The target is a DUF982 domain-containing protein from the Rhizobium/Agrobacterium group: MERDNLHIFSPVIISLGDANPDRTISSVEEAAEELLTEWPIDDGDRYYEAVKACLDCITSNADPDFARTAFVQAAEEAGMSIKGDIFRHL
The binder is a nanobody, with residues numbered sequentially along the chain; its starting sequence is: QVQLQESGGGLVQAGGSLRLSCAASGTIDGIVLQGWYRQAPGKEREFVATILGRRGKIYADSVKGRFTISRDNAKNTVYLQMNSLKPEDTAVYYCAVILMTYPFLIYWGQGTQVTVSS

This is the structural model for those sequences.
Amino acid sequence: MERDNLHIFSPVIISLGDANPDRTISSVEEAAEELLTEWPIDDGDRYYEAVKACLDCITSNADPDFARTAFVQAAEEAGMSIKGDIFRHL
Amino acid sequence: QVQLQESGGGLVQAGGSLRLSCAASGTIDGIVLQGWYRQAPGKEREFVATILGRRGKIYADSVKGRFTISRDNAKNTVYLQMNSLKPEDTAVYYCAVILMTYPFLIYWGQGTQVTVSS
Repeated sequence: MERDNLHIFSPVIISLGDANPDRTISSVEEAAEELLTEWPIDDGDRYYEAVKACLDCITSNADPDFARTAFVQAAEEAGMSIKGDIFRHL
Repeated sequence: QVQLQESGGGLVQAGGSLRLSCAASGTIDGIVLQGWYRQAPGKEREFVATILGRRGKIYADSVKGRFTISRDNAKNTVYLQMNSLKPEDTAVYYCAVILMTYPFLIYWGQGTQVTVSS
């Protein structure tokens, strides 16, 4: 019933553009919440990969950085801007 | 607290079909994901399929086109229709439910055995 610690990764700042507020995502759990509740698309290949990557980390303790990478790709697929602590050369 | 009851497993010949059910009961507000994992003897548990909210469905590559996941919201029950079964599908199938709380809570069923013979 109780859970282990959050699966932290280097923050990612996402924006839908326009005047929408930026959102800072710093854990696999926060990324999953974005993907599962109010994501702007629900049928993208990167979206599905990101949901699965987050689930793998939460259910099996896979590397949080894999979920972070997949989340960034899903955000780009959805047309979001990536701001802040972005590791462009990785 | 969430209780999960899986059913529908059994022995079937290759090429056959089975339908698994996972009924969720208890404090089920906030469920954002209900799906299926499986574990064959000597292997790690692997993802099979899940329903996302109202409309999203995700399948493992190994089951795409053969398995269909569905949900009856009135009964809080998720079904996995498994067609064209192969011996490689033999495993204990587990229902999993995730509640969107802070932090996430994950509930697992007891599992139901699926055996595909050929």

The structures and the binding outcomes discussed here all come from a computational model; none has been measured in a laboratory.

## Round 1: L52T

The first swap is in CDR2, the binder's second variable loop. Leu52 of the binder rests against Tyr47 and Val51, both on a helix of the target. Threonine is smaller and carries a hydroxyl group.

L52T is likely neutral for binding the target, relative to the running best, so the template stays as it is. Thr52 now lies against the target's Leu36 instead. Threonine still has a methyl group to offer a nonpolar neighbor, which may be why little is lost.

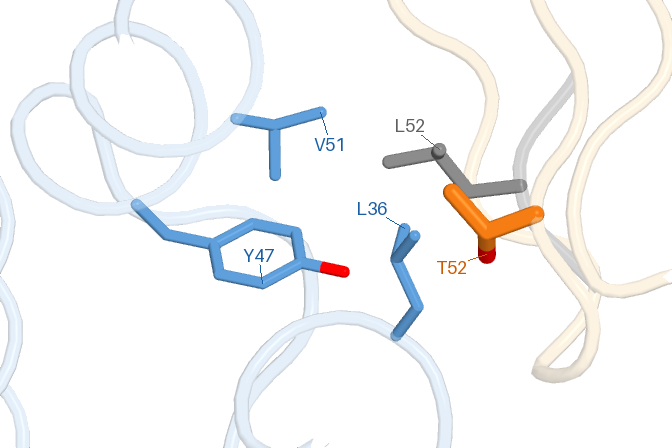
Close-up of L52T, with the old side chain in gray, the new one in orange and the target's Leu36, Tyr47 and Val51 in blue. Dashes in these pictures mark polar contacts in a single prediction; a bond that most other predictions lack is treated as absent in the text.

## Round 2: I58P and F104H

Two swaps arrive together. In CDR2, the binder's Ile58 touches the target's Tyr48 and Val51. In CDR3, the third variable loop, Phe104 sits among the target's Glu29, Ala32 and Ile58.

As a result of I58P and F104H, predicted affinity decreases, and neither swap is kept. The model places neither new side chain with confidence. Both changes take nonpolar bulk away from a largely nonpolar contact, a plausible cause, but the pair can't tell us which one matters more.

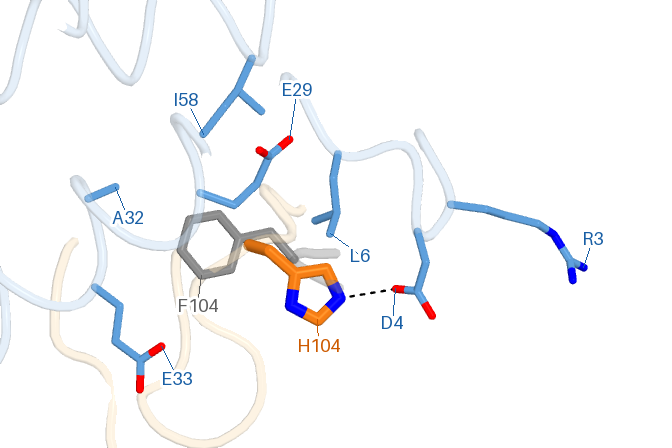
Close-up of F104H, with the target's Glu29, Ala32, Glu33 and Ile58 among the residues drawn.

## Round 3: F104N

Here position 104 changes alone. The template still has Phe104 against the target's Glu29, Ala32 and Ile58, and asparagine is smaller and polar.

For the F104N variant, we'd expect binding to be weaker than the running best's, so Phe104 stays. The position of Asn104 is uncertain in the model. A likely reason is that a polar amide is a poor replacement for a nonpolar side chain beside Ala32 and Ile58.

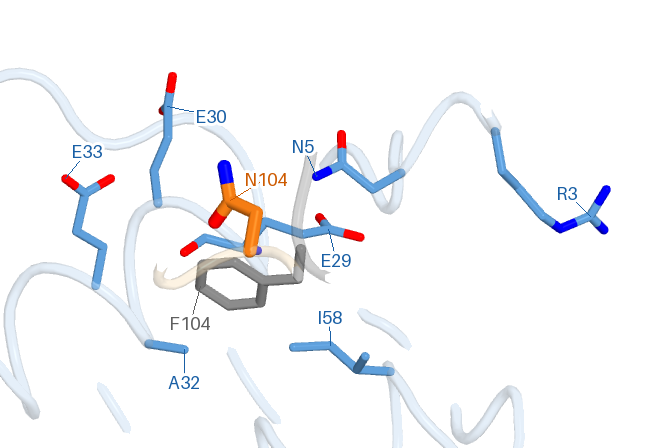
Close-up of F104N, with the target's Glu29, Ala32, Glu33 and Ile58 among the residues drawn.

## Round 4: V32L

Val32, in the binder's CDR1, makes only slight contact with the target's Leu36. Leucine is one carbon longer and just as nonpolar.

V32L is likely neutral for binding the target, relative to the running best; the template keeps Val32. Leu32 does reach Leu36 more firmly, but the extra contact brings no predicted gain. More touching is not automatically better binding.

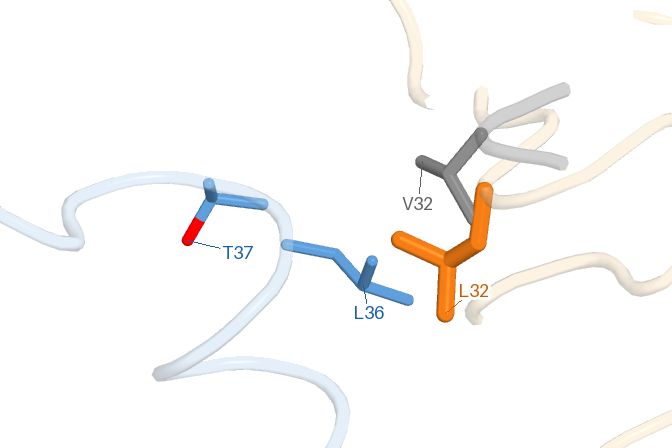
Close-up of V32L, with the target's Leu36 and Thr37 drawn.

## Round 5: L52I

We return to Leu52, which contacts the target's Tyr47 and Val51. Isoleucine has the same number of carbons, branched closer to the backbone.

As a result of L52I, predicted affinity holds, and Leu52 remains in the template. Ile52 keeps both contacts and adds the target's Leu36. With size and polarity nearly unchanged, a similar result is reasonable.

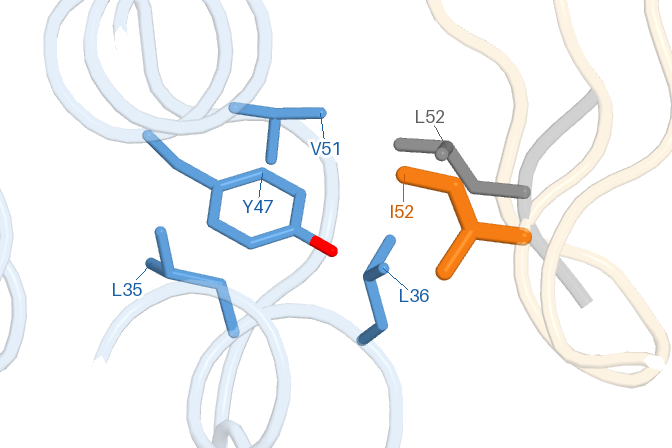
Close-up of L52I, with the target's Leu35, Leu36, Tyr47 and Val51 drawn.

## Round 6: R55G

Arg55, in CDR2, lies against the target's Asp42, a pairing of opposite charges. Glycine removes the whole side chain.

For the R55G variant, we'd expect binding to be stronger than the running best's, so R55G enters the template. Gly55 has no lasting contact with the target. Elsewhere, the binder's Met100 gains Thr37 while its Leu52 loses Val51. These small shifts don't explain the improvement; they show only that the Arg55 contact is dispensable in the model.

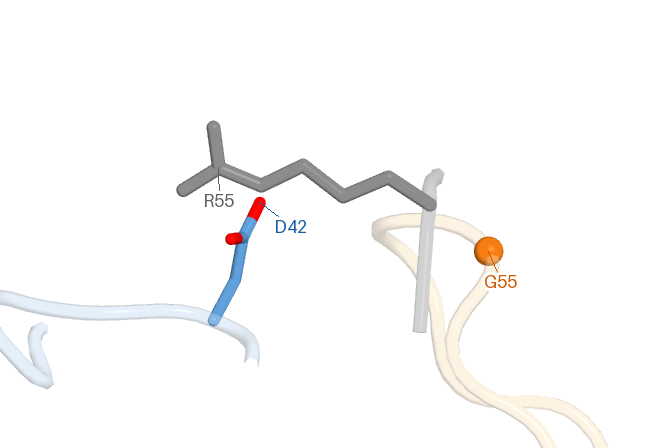
Close-up of R55G, with the target's Asp42 drawn.

## Round 7: I58V

Ile58 now changes on its own. It touches the target's Tyr48 and Val51, and valine is shorter by a single carbon.

I58V is likely detrimental to binding the target, relative to the running best, and Ile58 stays. Val58 keeps Tyr48 but loses Val51, and the binder's Leu105 also lets go of the target's Arg3. The shorter side chain probably fills this nonpolar spot less well.

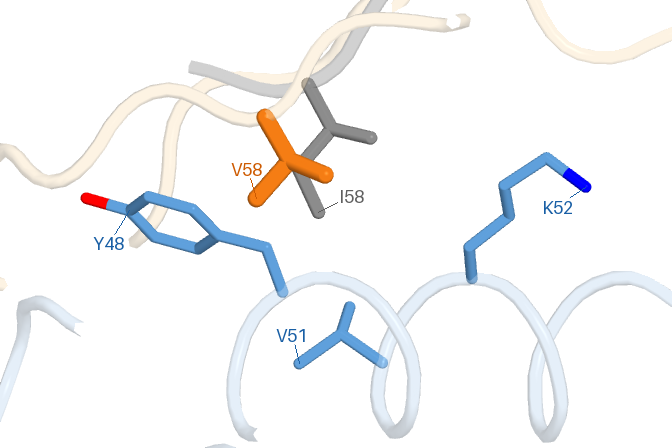
Close-up of I58V, with the target's Tyr48, Val51 and Lys52 drawn.

## Round 8: L105F

Leu105, in CDR3, meets the target's Met1 and Arg3, near the start of the target chain. Phenylalanine is larger and aromatic.

As a result of L105F, predicted affinity holds, and the template keeps Leu105. Phe105 only grazes the target's Glu2, while the binder's Met100 trades Thr37 for Leu36. The original contacts at 105 may therefore contribute little.

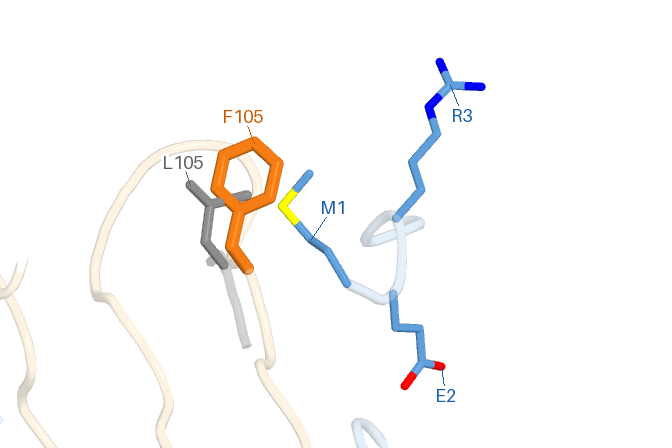
Close-up of L105F, with the target's Met1, Glu2 and Arg3 drawn.

## Round 9: F104L

In the current template, Phe104 touches the target's Ala32, Glu33 and Ile58. Leucine gives up the aromatic ring but remains nonpolar.

For the F104L variant, we'd expect binding to be on par with the running best's, so Phe104 stays for now. Leu104 makes light contact with Glu29, Ala32 and Ile58. Set beside F104N, this suggests that nonpolar character matters more here than the ring.

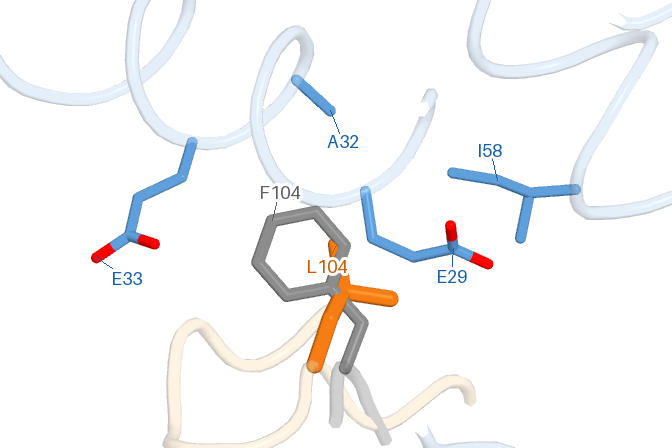
Close-up of F104L, with the target's Glu29, Ala32, Glu33 and Ile58 drawn.

## Round 10: G56K

Gly56, in CDR2, just brushes the target's Tyr48. Lysine adds a long, positively charged side chain close to acidic residues.

G56K is likely detrimental to binding the target, relative to the running best, and is dropped. Lys56 does reach the target's Asp43 and Tyr48, but the binder's Val32 loses Leu36. Opposite charges brought together are evidently not enough here, and the contacts don't fully say why.

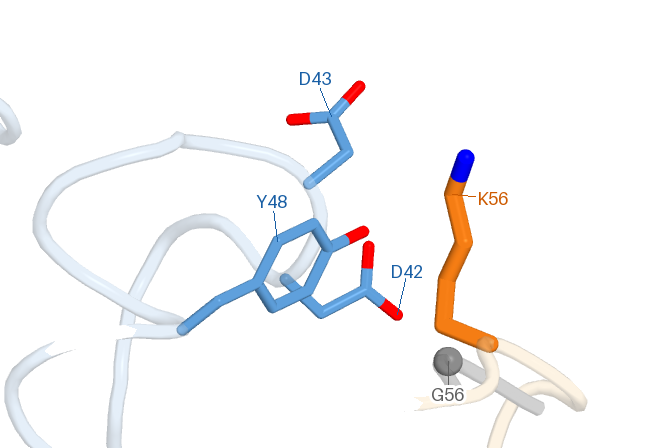
Close-up of G56K, with the target's Asp42, Asp43 and Tyr48 drawn.

## Round 11: G53R

Gly53, also in CDR2, has no lasting contact with the target. Arginine brings length and a positive charge.

As a result of G53R, predicted affinity increases, and the template now carries R55G and G53R. Yet Arg53 makes no lasting contact either, and the binder's Met100 loses Thr37. The contacts leave this gain unexplained.

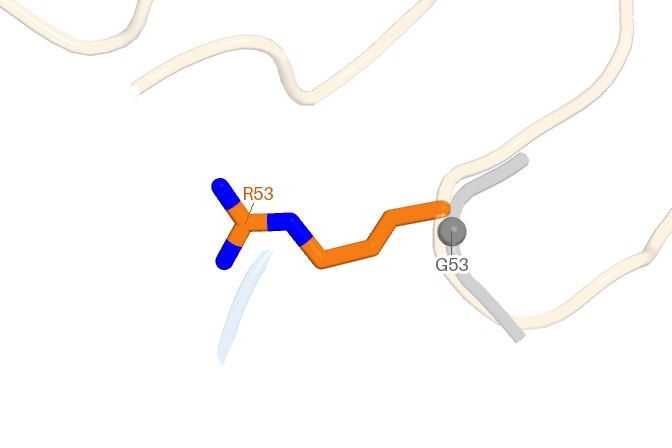
Close-up of G53R, where no target residue is close enough to be drawn.

## Round 12: L33F

Leu33, in CDR1, sits against the target's Leu36 and Leu55. Phenylalanine keeps the nonpolar character but adds a bulky ring.

For the L33F variant, we'd expect binding to be weaker than the running best's, so Leu33 stays. Phe33 holds on to Leu55 but loses Leu36. The larger ring may simply suit this space less well than leucine.

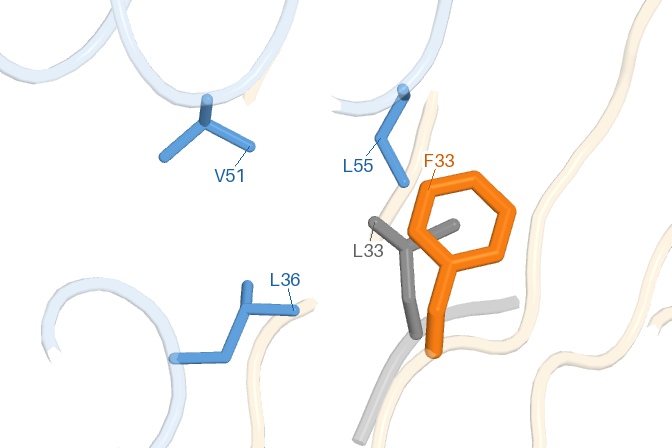
Close-up of L33F, with the target's Leu36, Val51 and Leu55 drawn.

## Round 13: L52I and G56L

Two CDR2 swaps come together. The binder's Leu52 touches the target's Tyr47 and Val51, and Gly56 grazes Tyr48.

L52I and G56L together are likely detrimental to binding the target, relative to the running best, and neither is kept. Leu56 covers Tyr47, Tyr48 and Val51, while Ile52 shifts to Leu36 and the binder's Ile58 gains the target's Lys52. Perhaps the new leucine crowds out residue 52. L52I alone was neutral on an earlier template, which casts suspicion on G56L without proving it.

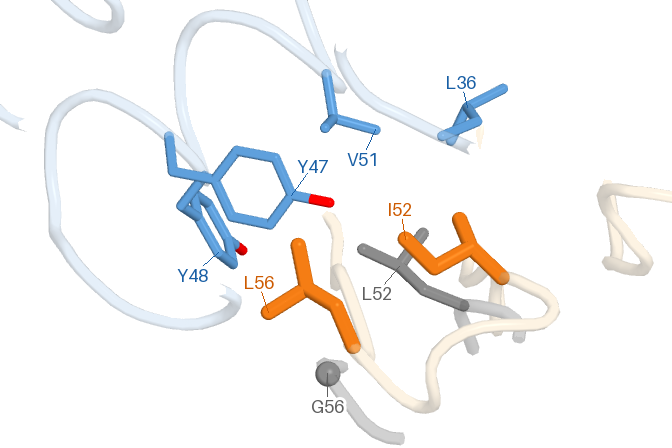
Close-up of L52I and G56L, with the target's Leu36, Tyr47, Tyr48 and Val51 drawn.

## Round 14: T50I

Thr50, at the start of CDR2, makes slight contact with the target's Leu55. Isoleucine is larger and fully nonpolar.

As a result of T50I, predicted affinity holds, and Thr50 remains. Ile50 settles more firmly against Leu55, a sensible nonpolar match, but one with no predicted benefit.

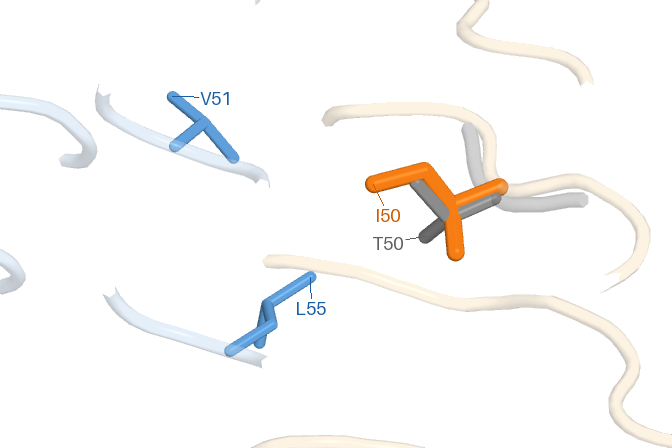
Close-up of T50I, with the target's Val51 and Leu55 drawn.

## Round 15: L52K and I58Q

Two nonpolar CDR2 residues become polar at once. Leu52 contacts the target's Tyr47 and Val51; Ile58 contacts Tyr48 and Val51.

For the variant with L52K and I58Q, we'd expect binding to be far weaker than the running best's, and both swaps are rejected. Neither new side chain is placed with confidence. Putting a charge and an amide where two nonpolar groups met Val51 is the probable cause, though the shares can't be separated.

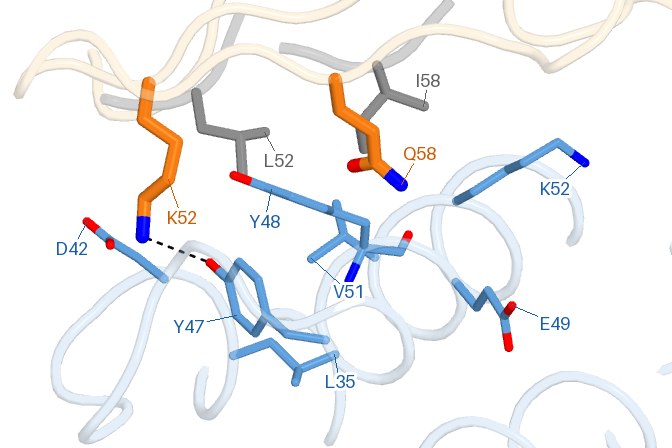
Close-up of L52K and I58Q, with the target's Tyr47, Tyr48 and Val51 among the residues drawn.

## Round 16: I98L and F104L

Both swaps are in CDR3. Ile98 brushes the target's Leu55, and Phe104 touches Glu29, Ala32 and Ile58.

I98L and F104L together are likely beneficial for binding the target, relative to the running best. Both join R55G and G53R in the template. Leu98 lightly touches Leu36, Leu55 and Ile58; Leu104 rests on Glu29, Ala32 and Glu33; and the binder's Met100 regains Thr37. The two leucines may fit together better than the original pair, but I98L is never tried alone, so the credit stays shared.

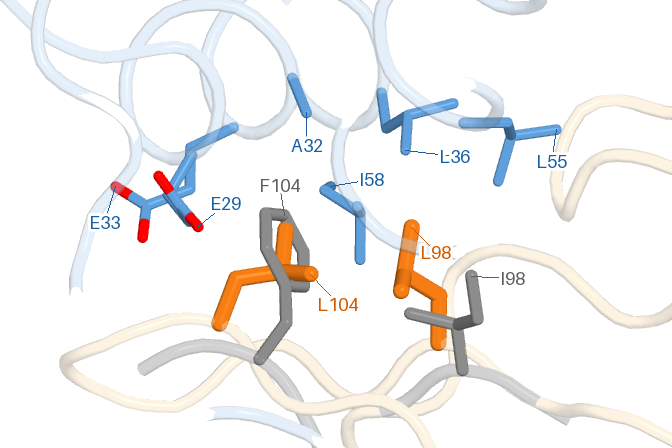
Close-up of F104L and I98L, with the target's Glu29, Ala32, Glu33, Leu36, Leu55 and Ile58 drawn.

## Round 17: V32L

V32L returns on the updated template, where Val32 already sits firmly against the target's Leu36.

As a result of V32L, predicted affinity holds, and Val32 stays. Leu32 keeps Leu36, while the binder's Leu52 loses Val51 and its Met100 loses Thr37. Both side chains are nonpolar and satisfy the same neighbor, which fits the similar result.

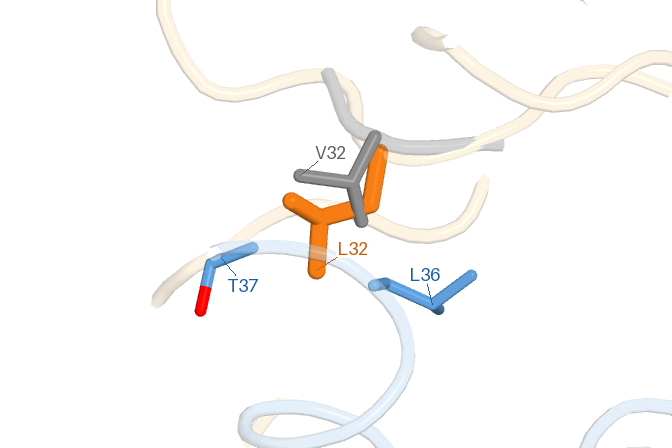
Close-up of V32L on the updated template, with the target's Leu36 and Thr37 drawn.

## Round 18: P103Q

Pro103, in CDR3, lies against the target's Arg3 and Leu6. Glutamine is longer, flexible and polar.

For the P103Q variant, we'd expect binding to be on par with the running best's, so Pro103 stays. Gln103 only skims Arg3, Met100 loses Thr37, and Leu104 loses Ala32 and Glu33. Contacts disappear without a predicted cost, and the model gives no clear reason.

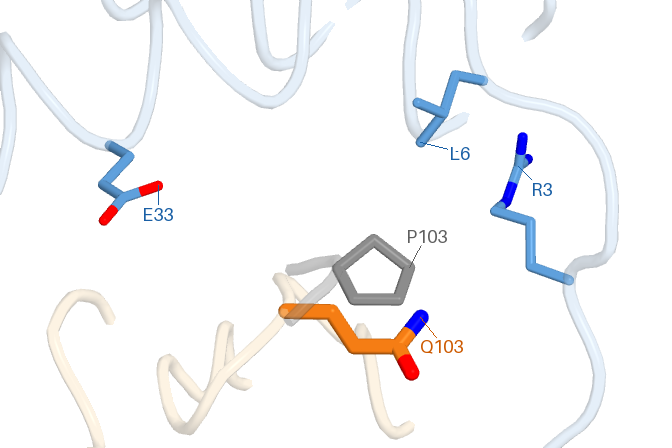
Close-up of P103Q, with the target's Arg3, Leu6 and Glu33 drawn.

## Round 19: M100R

Met100, in CDR3, touches the target's Glu33 and Thr37. Arginine brings a positive charge to an acidic neighborhood.

M100R is likely neutral for binding the target, relative to the running best, and Met100 stays. Arg100 keeps both contacts and forms salt bridges with Glu33 and Glu38, while the binder's Leu52 trades Val51 for Tyr48. The charge attraction may be offset by the cost of stripping water from the charged groups.

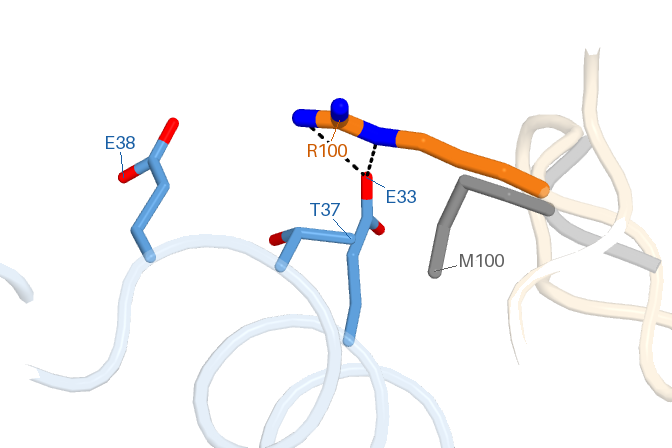
Close-up of M100R, with the target's Glu33, Thr37 and Glu38 drawn.

## What this target wants from a binder

The overall best design carries R55G, G53R, I98L and F104L, and its predicted improvement over the start is large, though its modelled interface is only moderately certain: QVQLQESGGGLVQAGGSLRLSCAASGTIDGIVLQGWYRQAPGKEREFVATILRRGGKIYADSVKGRFTISRDNAKNTVYLQMNSLKPEDTAVYYCAVLLMTYPLLIYWGQGTQVTVSS

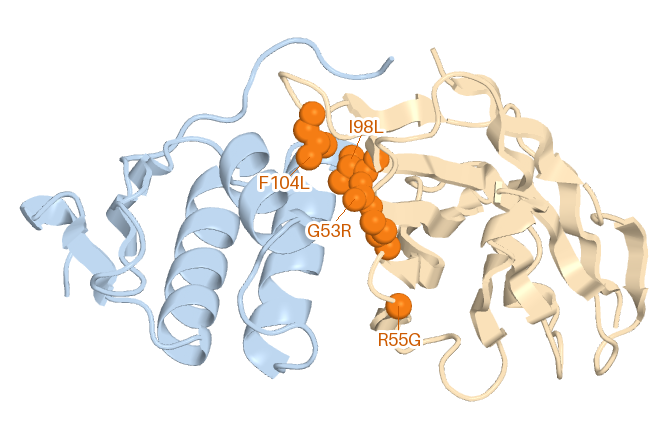
The whole final complex, with the target in pale blue, the binder in pale orange and the side chains that differ from the start as orange spheres.

The predictions favor a nonpolar binder surface against the target's helices. Ile58 is the most sensitive position: even valine weakens predicted binding, so its full size seems to matter beside Tyr48 and Val51. Leu33 suits Leu36 and Leu55 better than phenylalanine does. Position 104 accepts phenylalanine or leucine but not asparagine. Position 52 tolerates isoleucine or threonine; lysine appears only in a pair that fails badly, so it is best treated as a risk.

In CDR2, the predictions favor arginine at 53 and glycine at 55, for reasons the contacts don't reveal. Glycine also looks safest at 56, where lysine does worse and leucine is part of a losing pair. Positions 32, 50, 100, 103 and 105 tolerate the swaps tried, so they are gentler places to explore.

Above all, avoid polar replacements at the nonpolar core, and don't judge a swap by its contacts alone: added contacts, even salt bridges, often bring no predicted gain.